Designing a minibinder against a bacterial ferredoxin-type domain

The surface this binder covers, on a bacterial 4Fe-4S ferredoxin-type domain-containing protein, is made of strands from both ends of the chain and neighbouring loops. It mixes nonpolar side chains with charged groups and exposed backbone. The 91-residue minibinder meets it with its second and third helices.

Target sequence: MPSKMALVDYKRCHPEKCNSGVCAAALACSHKLLKQEAPYEIPMTDPFLCQGCGDCVRACPLKAIKIVKM

Starting binder: SYALEFKKLYKEFQKLIKQLEKLVKKLKKKDKDLAKNYEEMIENLREQAKIMKKMQKEAKSESKEKRIIRMMEKFVKQQQLIVKAMQKKLQ

In silico complex, binder last:
Amino acid sequence: MPSKMALVDYKRCHPEKCNSGVCAAALACSHKLLKQEAPYEIPMTDPFLCQGCGDCVRACPLKAIKIVKM
Amino acid sequence: SYALEFKKLYKEFQKLIKQLEKLVKKLKKKDKDLAKNYEEMIENLREQAKIMKKMQKEAKSESKEKRIIRMMEKFVKQQQLIVKAMQKKLQ
Repeated sequence: MPSKMALVDYKRCHPEKCNSGVCAAALACSHKLLKQEAPYEIPMTDPFLCQGCGDCVRACPLKAIKIVKM
Repeated sequence: SYALEFKKLYKEFQKLIKQLEKLVKKLKKKDKDLAKNYEEMIENLREQAKIMKKMQKEAKSESKEKRIIRMMEKFVKQQQLIVKAMQKKLQ
């Protein structure tokens, strides 16, 4: 199967607009491939083992995340 | 110092971006649509690096500087893995 990756559009991603600075998309990622190191910081992705479930896309209130084929 | 450590990591990022750009040119010959996804990823990586550079400039504490170094280390490692995976795909 082709690899997949969650890409964060950092022009749309504004952690300061999220509840308590917490990335809901990172919390929704059960595989912990999208992670936030601290509140109010950008989330970062691990490029491997993403299965494209889309939970992060659905959870982001700013619609900043999409799944792409790599 | 943390500033010097960050600068070293940023230089490595710049080297990896150049490698990725060369690989995307090769990928365009095989799969134009996939190459567009990698071009979007490269722009995303540039934006991430810009944000982390600003964070490093604005850091006021040792604990924050250490966290930023850890973030940048993971970021560079991520790009190394992407380059390696892409090279394998283009064999």

All structures and binding effects here come from computation, and none from measurement. Every mutation is in the binder, and each mutant is compared with the parent sequence, the best design so far.

Problem. Binder Lys89, in helix 3, hydrogen-bonds to the backbone of target Met70. Compare K89T with the parent sequence: which is predicted to bind more tightly?

Solution. Neither; they look equivalent, and the parent stays. Threonine makes no lasting contact with the target, which suggests that the hydrogen bond contributes little.

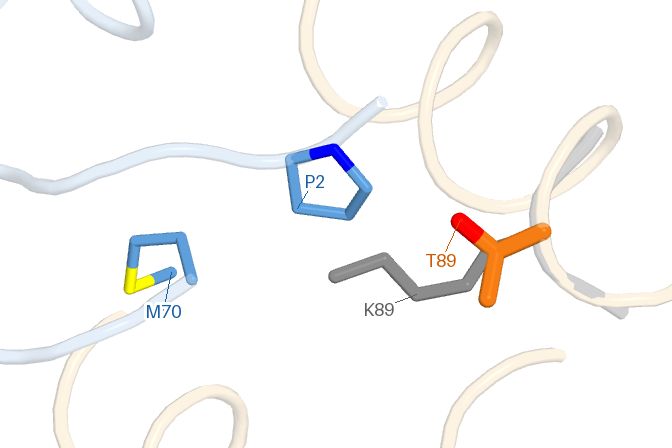
K89T near target Pro2 and Met70, with the old side chain gray, the new one orange and target residues blue. Throughout, dashed lines are the polar contacts of just the one model drawn; the text counts only contacts that most of the models share.

Problem. Binder Ala85, in helix 3, rests against target Phe48. Evaluate A85M: is it predicted to be a better binder, a worse one, or equivalent?

Solution. Equivalent, so alanine stays. Methionine touches the same ring, and its extra length finds no new partner.

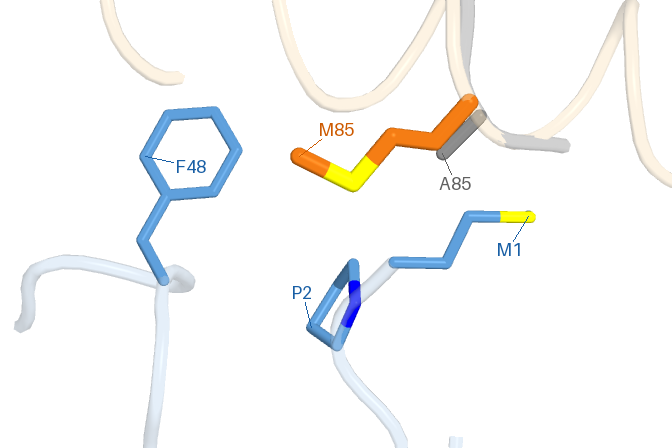
A85M with target Met1, Pro2 and Phe48.

Problem. Binder Leu34, in helix 2, lies against target Lys69 and Met70. Is predicted binding preserved in L34I?

Solution. Yes, essentially preserved, and the parent is unchanged. Isoleucine keeps both partners, while some contacts shift elsewhere. Either branched nonpolar shape seems to serve here.

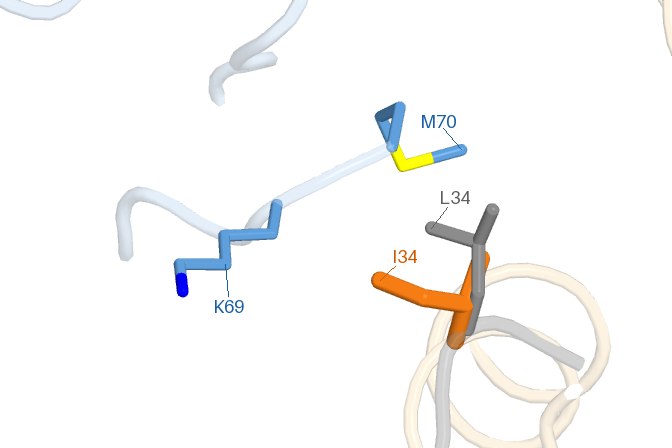
L34I with target Lys69 and Met70.

Problem. K89Y puts an aromatic ring in place of the lysine that bonds to the backbone of target Met70. Would it be predicted to mature affinity?

Solution. No, predicted affinity stays flat, and lysine remains. Tyr89 touches target Met1 instead, as does binder Tyr38. Like the threonine mutant, this suggests a tolerant position.

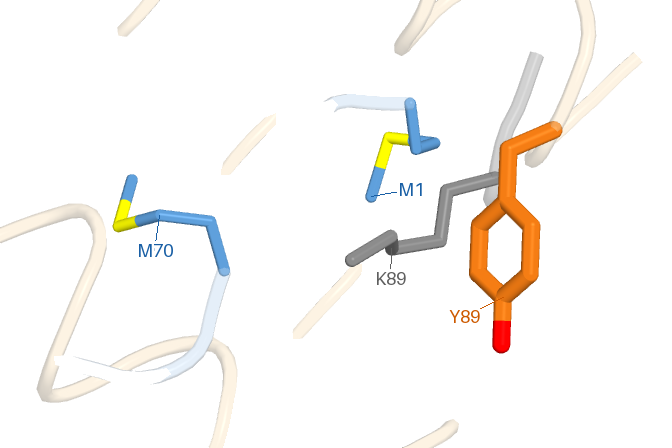
K89Y with target Met1 and Met70.

Problem. A85L replaces the alanine beside target Phe48 with a branched side chain. Which is predicted to bind more tightly, mutant or parent?

Solution. Neither, and the parent stands. Leucine, like methionine, reaches only target Phe48, so added bulk here apparently earns nothing.

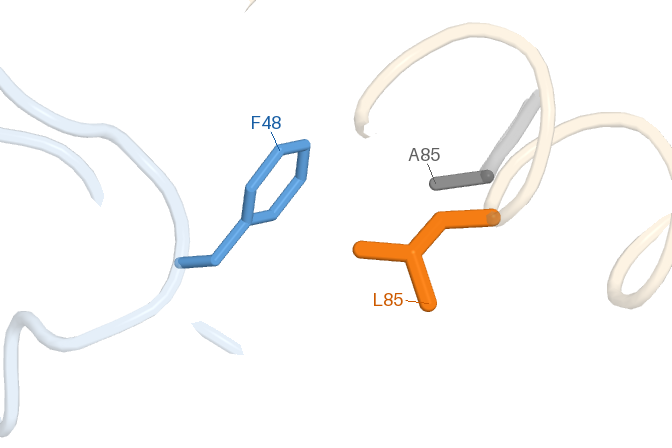
A85L with target Phe48.

Problem. Binder Asn37, in helix 2, hydrogen-bonds to the backbone of target Lys69. Evaluate N37Q: better, worse or equivalent in predicted binding?

Solution. Worse, so asparagine stays. Glutamine keeps the bond and also leans on that lysine, but binder Met41 loses touch with target Met5. The longer side chain may make the same bond only by nudging the helix out of place.

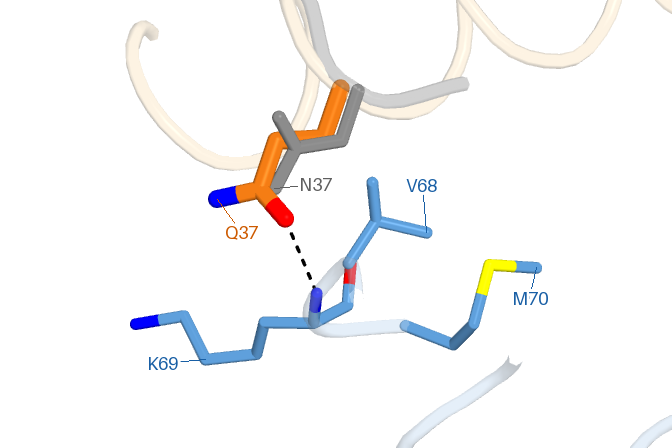
N37Q with target Val68, Lys69 and Met70.

Problem. Binder Asn44, in helix 2, hydrogen-bonds to the backbone of target Val8 and touches target Tyr10. Is predicted binding preserved in N44M?

Solution. Yes, essentially preserved, and the mutation is not kept. Methionine lies against target Leu7, Val8, Tyr10 and Thr45, with a backbone hydrogen bond to that tyrosine. These contacts plausibly just repay the loss of the asparagine's bond.

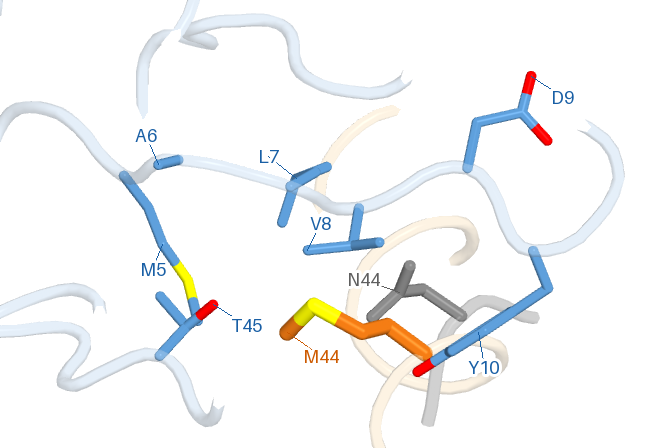
N44M with target Met5 through Tyr10, and Thr45.

Problem. Binder Arg67, in helix 3, touches target Glu37, Ala38 and Glu41, forming a salt bridge with the last. Would R67E be predicted to mature affinity?

Solution. No, predicted affinity stays flat, and arginine remains. Glu67 still touches target Glu37 but brings a like charge near target Glu41. Binder Lys64 now pairs with that Glu41, which may offset the repulsion.

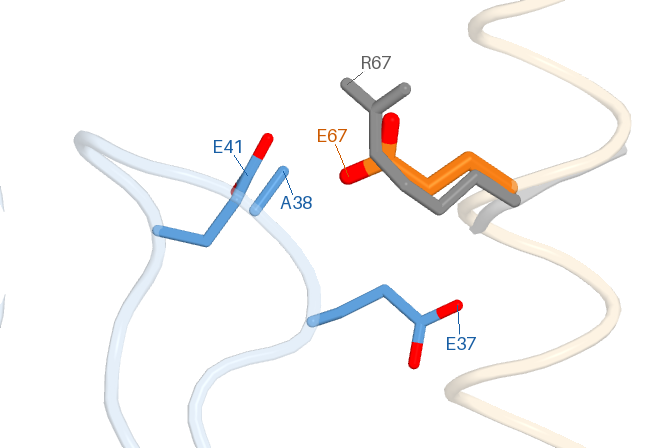
R67E with target Glu37, Ala38 and Glu41.

Problem. Binder Leu81, in helix 3, contacts target Phe48. Compare L81T with the parent sequence: which is predicted to bind more tightly?

Solution. Neither; they look alike, and leucine stays. The smaller, more polar threonine still reaches the ring, suggesting that a light touch is enough.

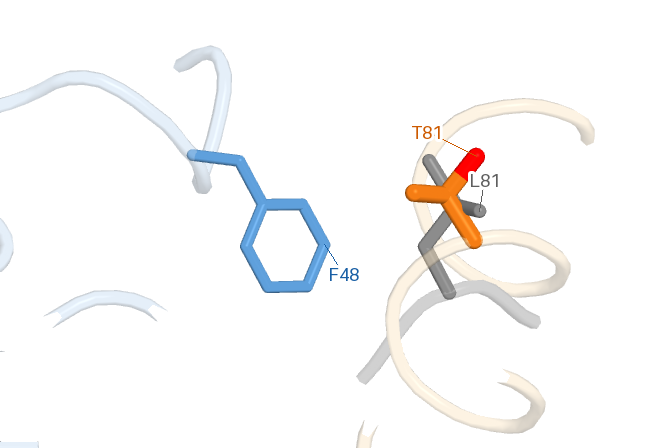
L81T with target Phe48.

Problem. Binder Gln48, in helix 2, sits against target Tyr10. Evaluate Q48I: is the prediction better, worse or equivalent?

Solution. Better, and this mutant becomes the parent sequence. Isoleucine meets the same tyrosine, and a nonpolar side chain probably suits the ring better than an amide that is costly to shield from water. Nearby, binder Glu47 gains target Lys11. Target Glu41 exchanges close contacts with binder Met55 and Arg67 for one with binder Met71 and a salt bridge to binder Lys64.

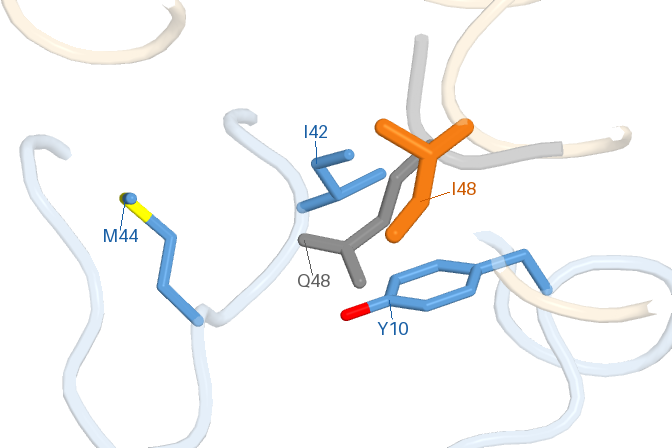
Q48I with target Tyr10, Ile42 and Met44.

Problem. In helix 2, binder Glu40 forms a salt bridge with target Lys66, and binder Ile48 touches target Tyr10. Is predicted binding preserved in E40I/I48V?

Solution. Preserved and improved, so both mutations enter the parent. Ile40 gives up the salt bridge and settles against target Leu7, while Val48 touches target Tyr10 and Ile42. Covering nonpolar surface may be worth more than an exposed charge pair, but neither mutation can be credited alone.

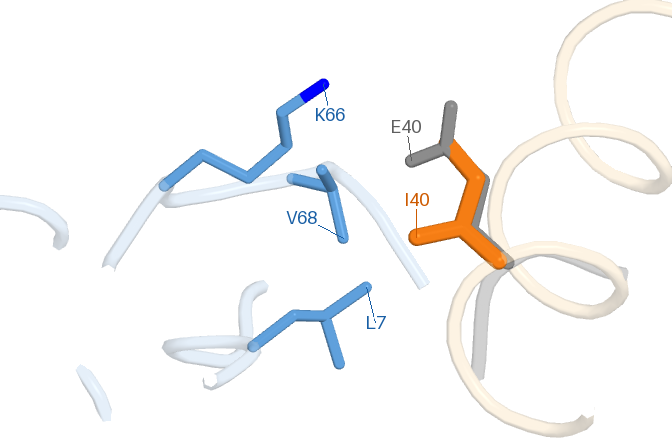
E40I, from E40I/I48V, with target Leu7, Lys66 and Val68.

Problem. Binder Glu47, in helix 2, lies against target Tyr10 and Lys11. Would E47Y be predicted to mature affinity?

Solution. No, it erodes predicted affinity and is dropped. Tyrosine keeps both neighbours, but removes a negative charge near the target lysine, and its bulk may shift the binder. Although new contacts appear elsewhere, binder Met41 loses target Leu7, binder Ile51 loses target Ile42, and the salt bridge from binder Lys64 breaks.

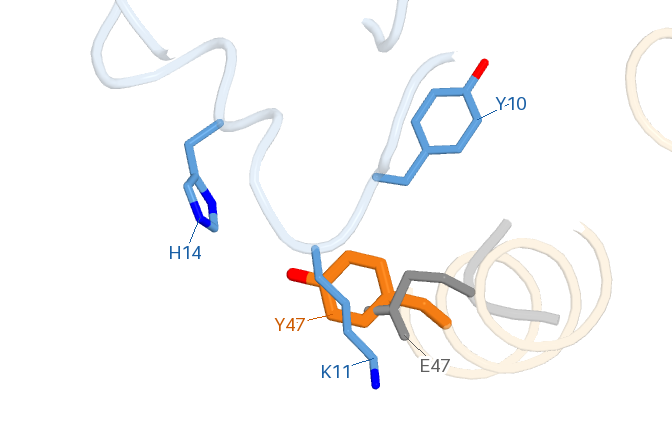
E47Y with target Tyr10, Lys11 and His14.

Problem. In the current parent, binder Leu81 only grazes target Phe48. Compare L81F with that parent: which is predicted to bind more tightly?

Solution. The parent does, and it stays. Phenylalanine reaches target Pro2, Pro47, Phe48 and Met70, yet in helix 2, Leu34, Asn37 and Val48 lose target Lys69, Val68 and Ile42, respectively. Since the smaller threonine is tolerated earlier, the ring may be wedging the other helix away.

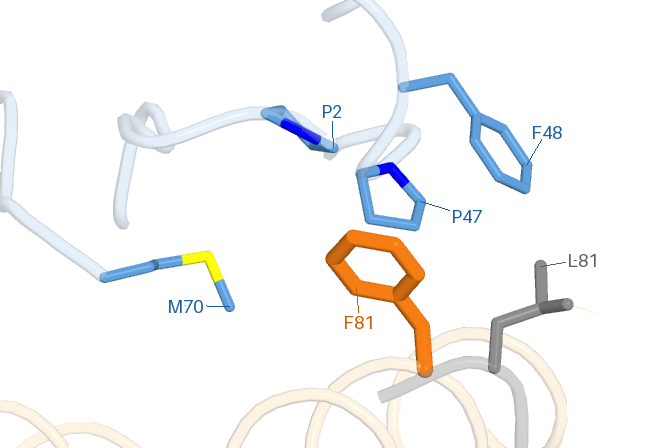
L81F with target Pro2, Pro47, Phe48 and Met70.

Problem. Binder Lys74, in helix 3, forms a salt bridge with target Glu37 and touches target Met44. Evaluate K74H: better, worse or equivalent in predicted binding?

Solution. Better, and His74 is carried forward. It gives up the salt bridge, stays against target Met44 and hydrogen-bonds to the backbone of target Thr45. Binder Gln78 also gains a hydrogen bond to that threonine and a contact with target Met5, while binder Met71 reaches target Ile42 and Val48 loses it. The compact polar ring likely seats helix 3 more snugly on this loop.

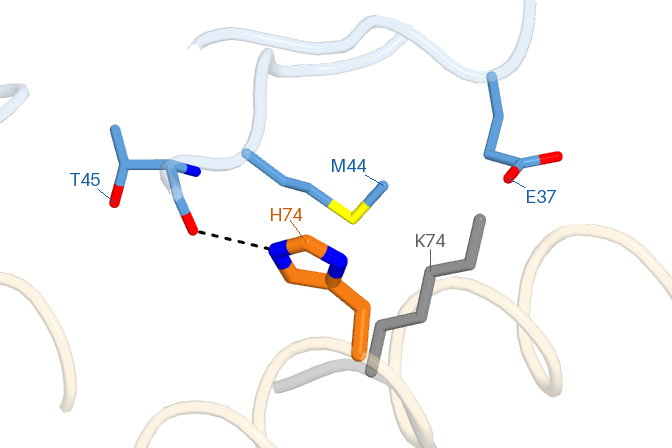
K74H with target Glu37, Met44 and Thr45.

Problem. Binder Ile51, in helix 2, touches target Ile42, while binder Arg67 touches target Glu37 and Ala38 and pairs with target Glu41. Is predicted binding preserved in I51L/R67N?

Solution. No, it is reduced, and neither mutation is kept. Leu51 contacts target Tyr10 and Ile42, and Asn67 makes only a hydrogen bond to target Glu41. Contacts shift along helix 2, with Leu34, Asn37 and Ile40 each losing a partner. The blame cannot be assigned, and the neutral R67E result argues against the lost charge as the whole explanation.

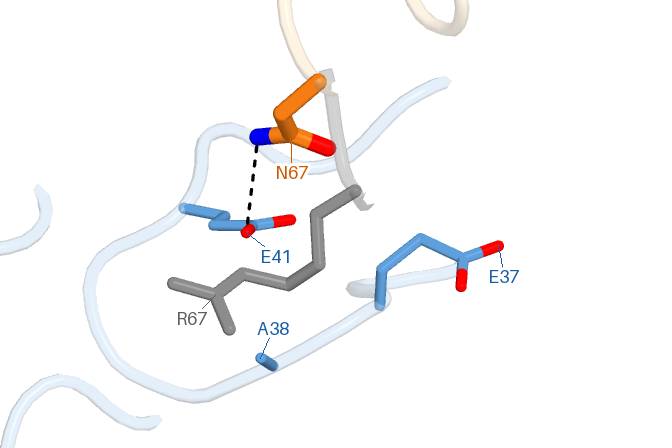
R67N, from I51L/R67N, with target Glu37, Ala38 and Glu41.

Problem. Binder Phe75, in helix 3, lies against target Ile42 and Met44. Would F75V be predicted to mature affinity?

Solution. No, predicted affinity falls sharply, and phenylalanine stays. Valine reaches only target Met44, and binder Leu34, Asn37 and Ile40 lose target Lys69, Val68 and Lys66, respectively. The large ring probably fills a space that valine cannot, steadying both helices on the target.

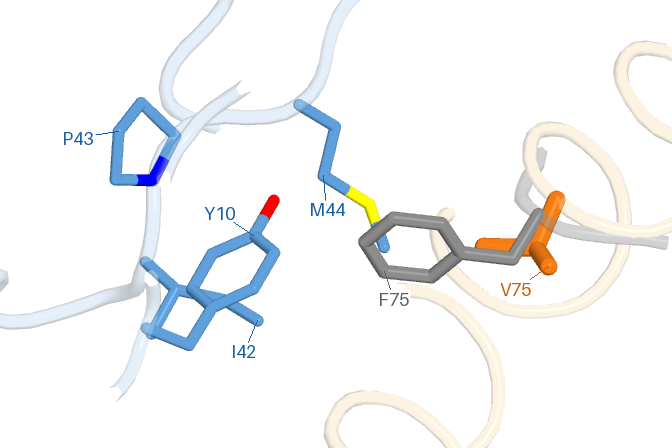
F75V with target Tyr10, Ile42, Pro43 and Met44.

The best design overall carries E40I/Q48V/K74H. It is predicted to bind far better than the starting binder, and its interface is modelled with confidence.

Final binder: SYALEFKKLYKEFQKLIKQLEKLVKKLKKKDKDLAKNYEIMIENLREVAKIMKKMQKEAKSESKEKRIIRMMEHFVKQQQLIVKAMQKKLQ

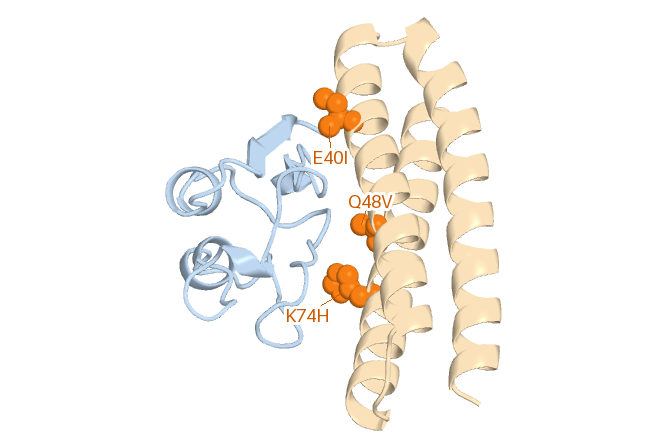
The final complex, with the target pale blue, the binder pale orange and side chains that differ from the start as orange spheres.

On this target, the predictions favor well-fitted nonpolar contacts alongside hydrogen bonds to exposed backbone. Binder position 75 wants a large ring like phenylalanine over target Ile42 and Met44, and position 48 a branched nonpolar residue against target Tyr10. Isoleucine at binder position 40 suits target Leu7, though its support comes only from a double mutant. Among the binder's polar residues, the favored choices are histidine at 74 for the backbone of target Thr45, the short asparagine at 37 for the backbone of target Lys69, and glutamate at 47 beside target Lys11. Binder Tyr38, Met41, Met71, Gln78 and Ile82 also line the interface but are untested.

Binder positions 34, 44, 85 and 89 accept the replacements tried without predicted gain, and the salt bridges at 40, 67 and 74 appear replaceable. The predictions advise against shrinking binder Phe75 to valine, lengthening Asn37, placing aromatic rings at 47 or 81, and combining I51L with R67N. They favor new contacts only where the rest of the interface stays well seated.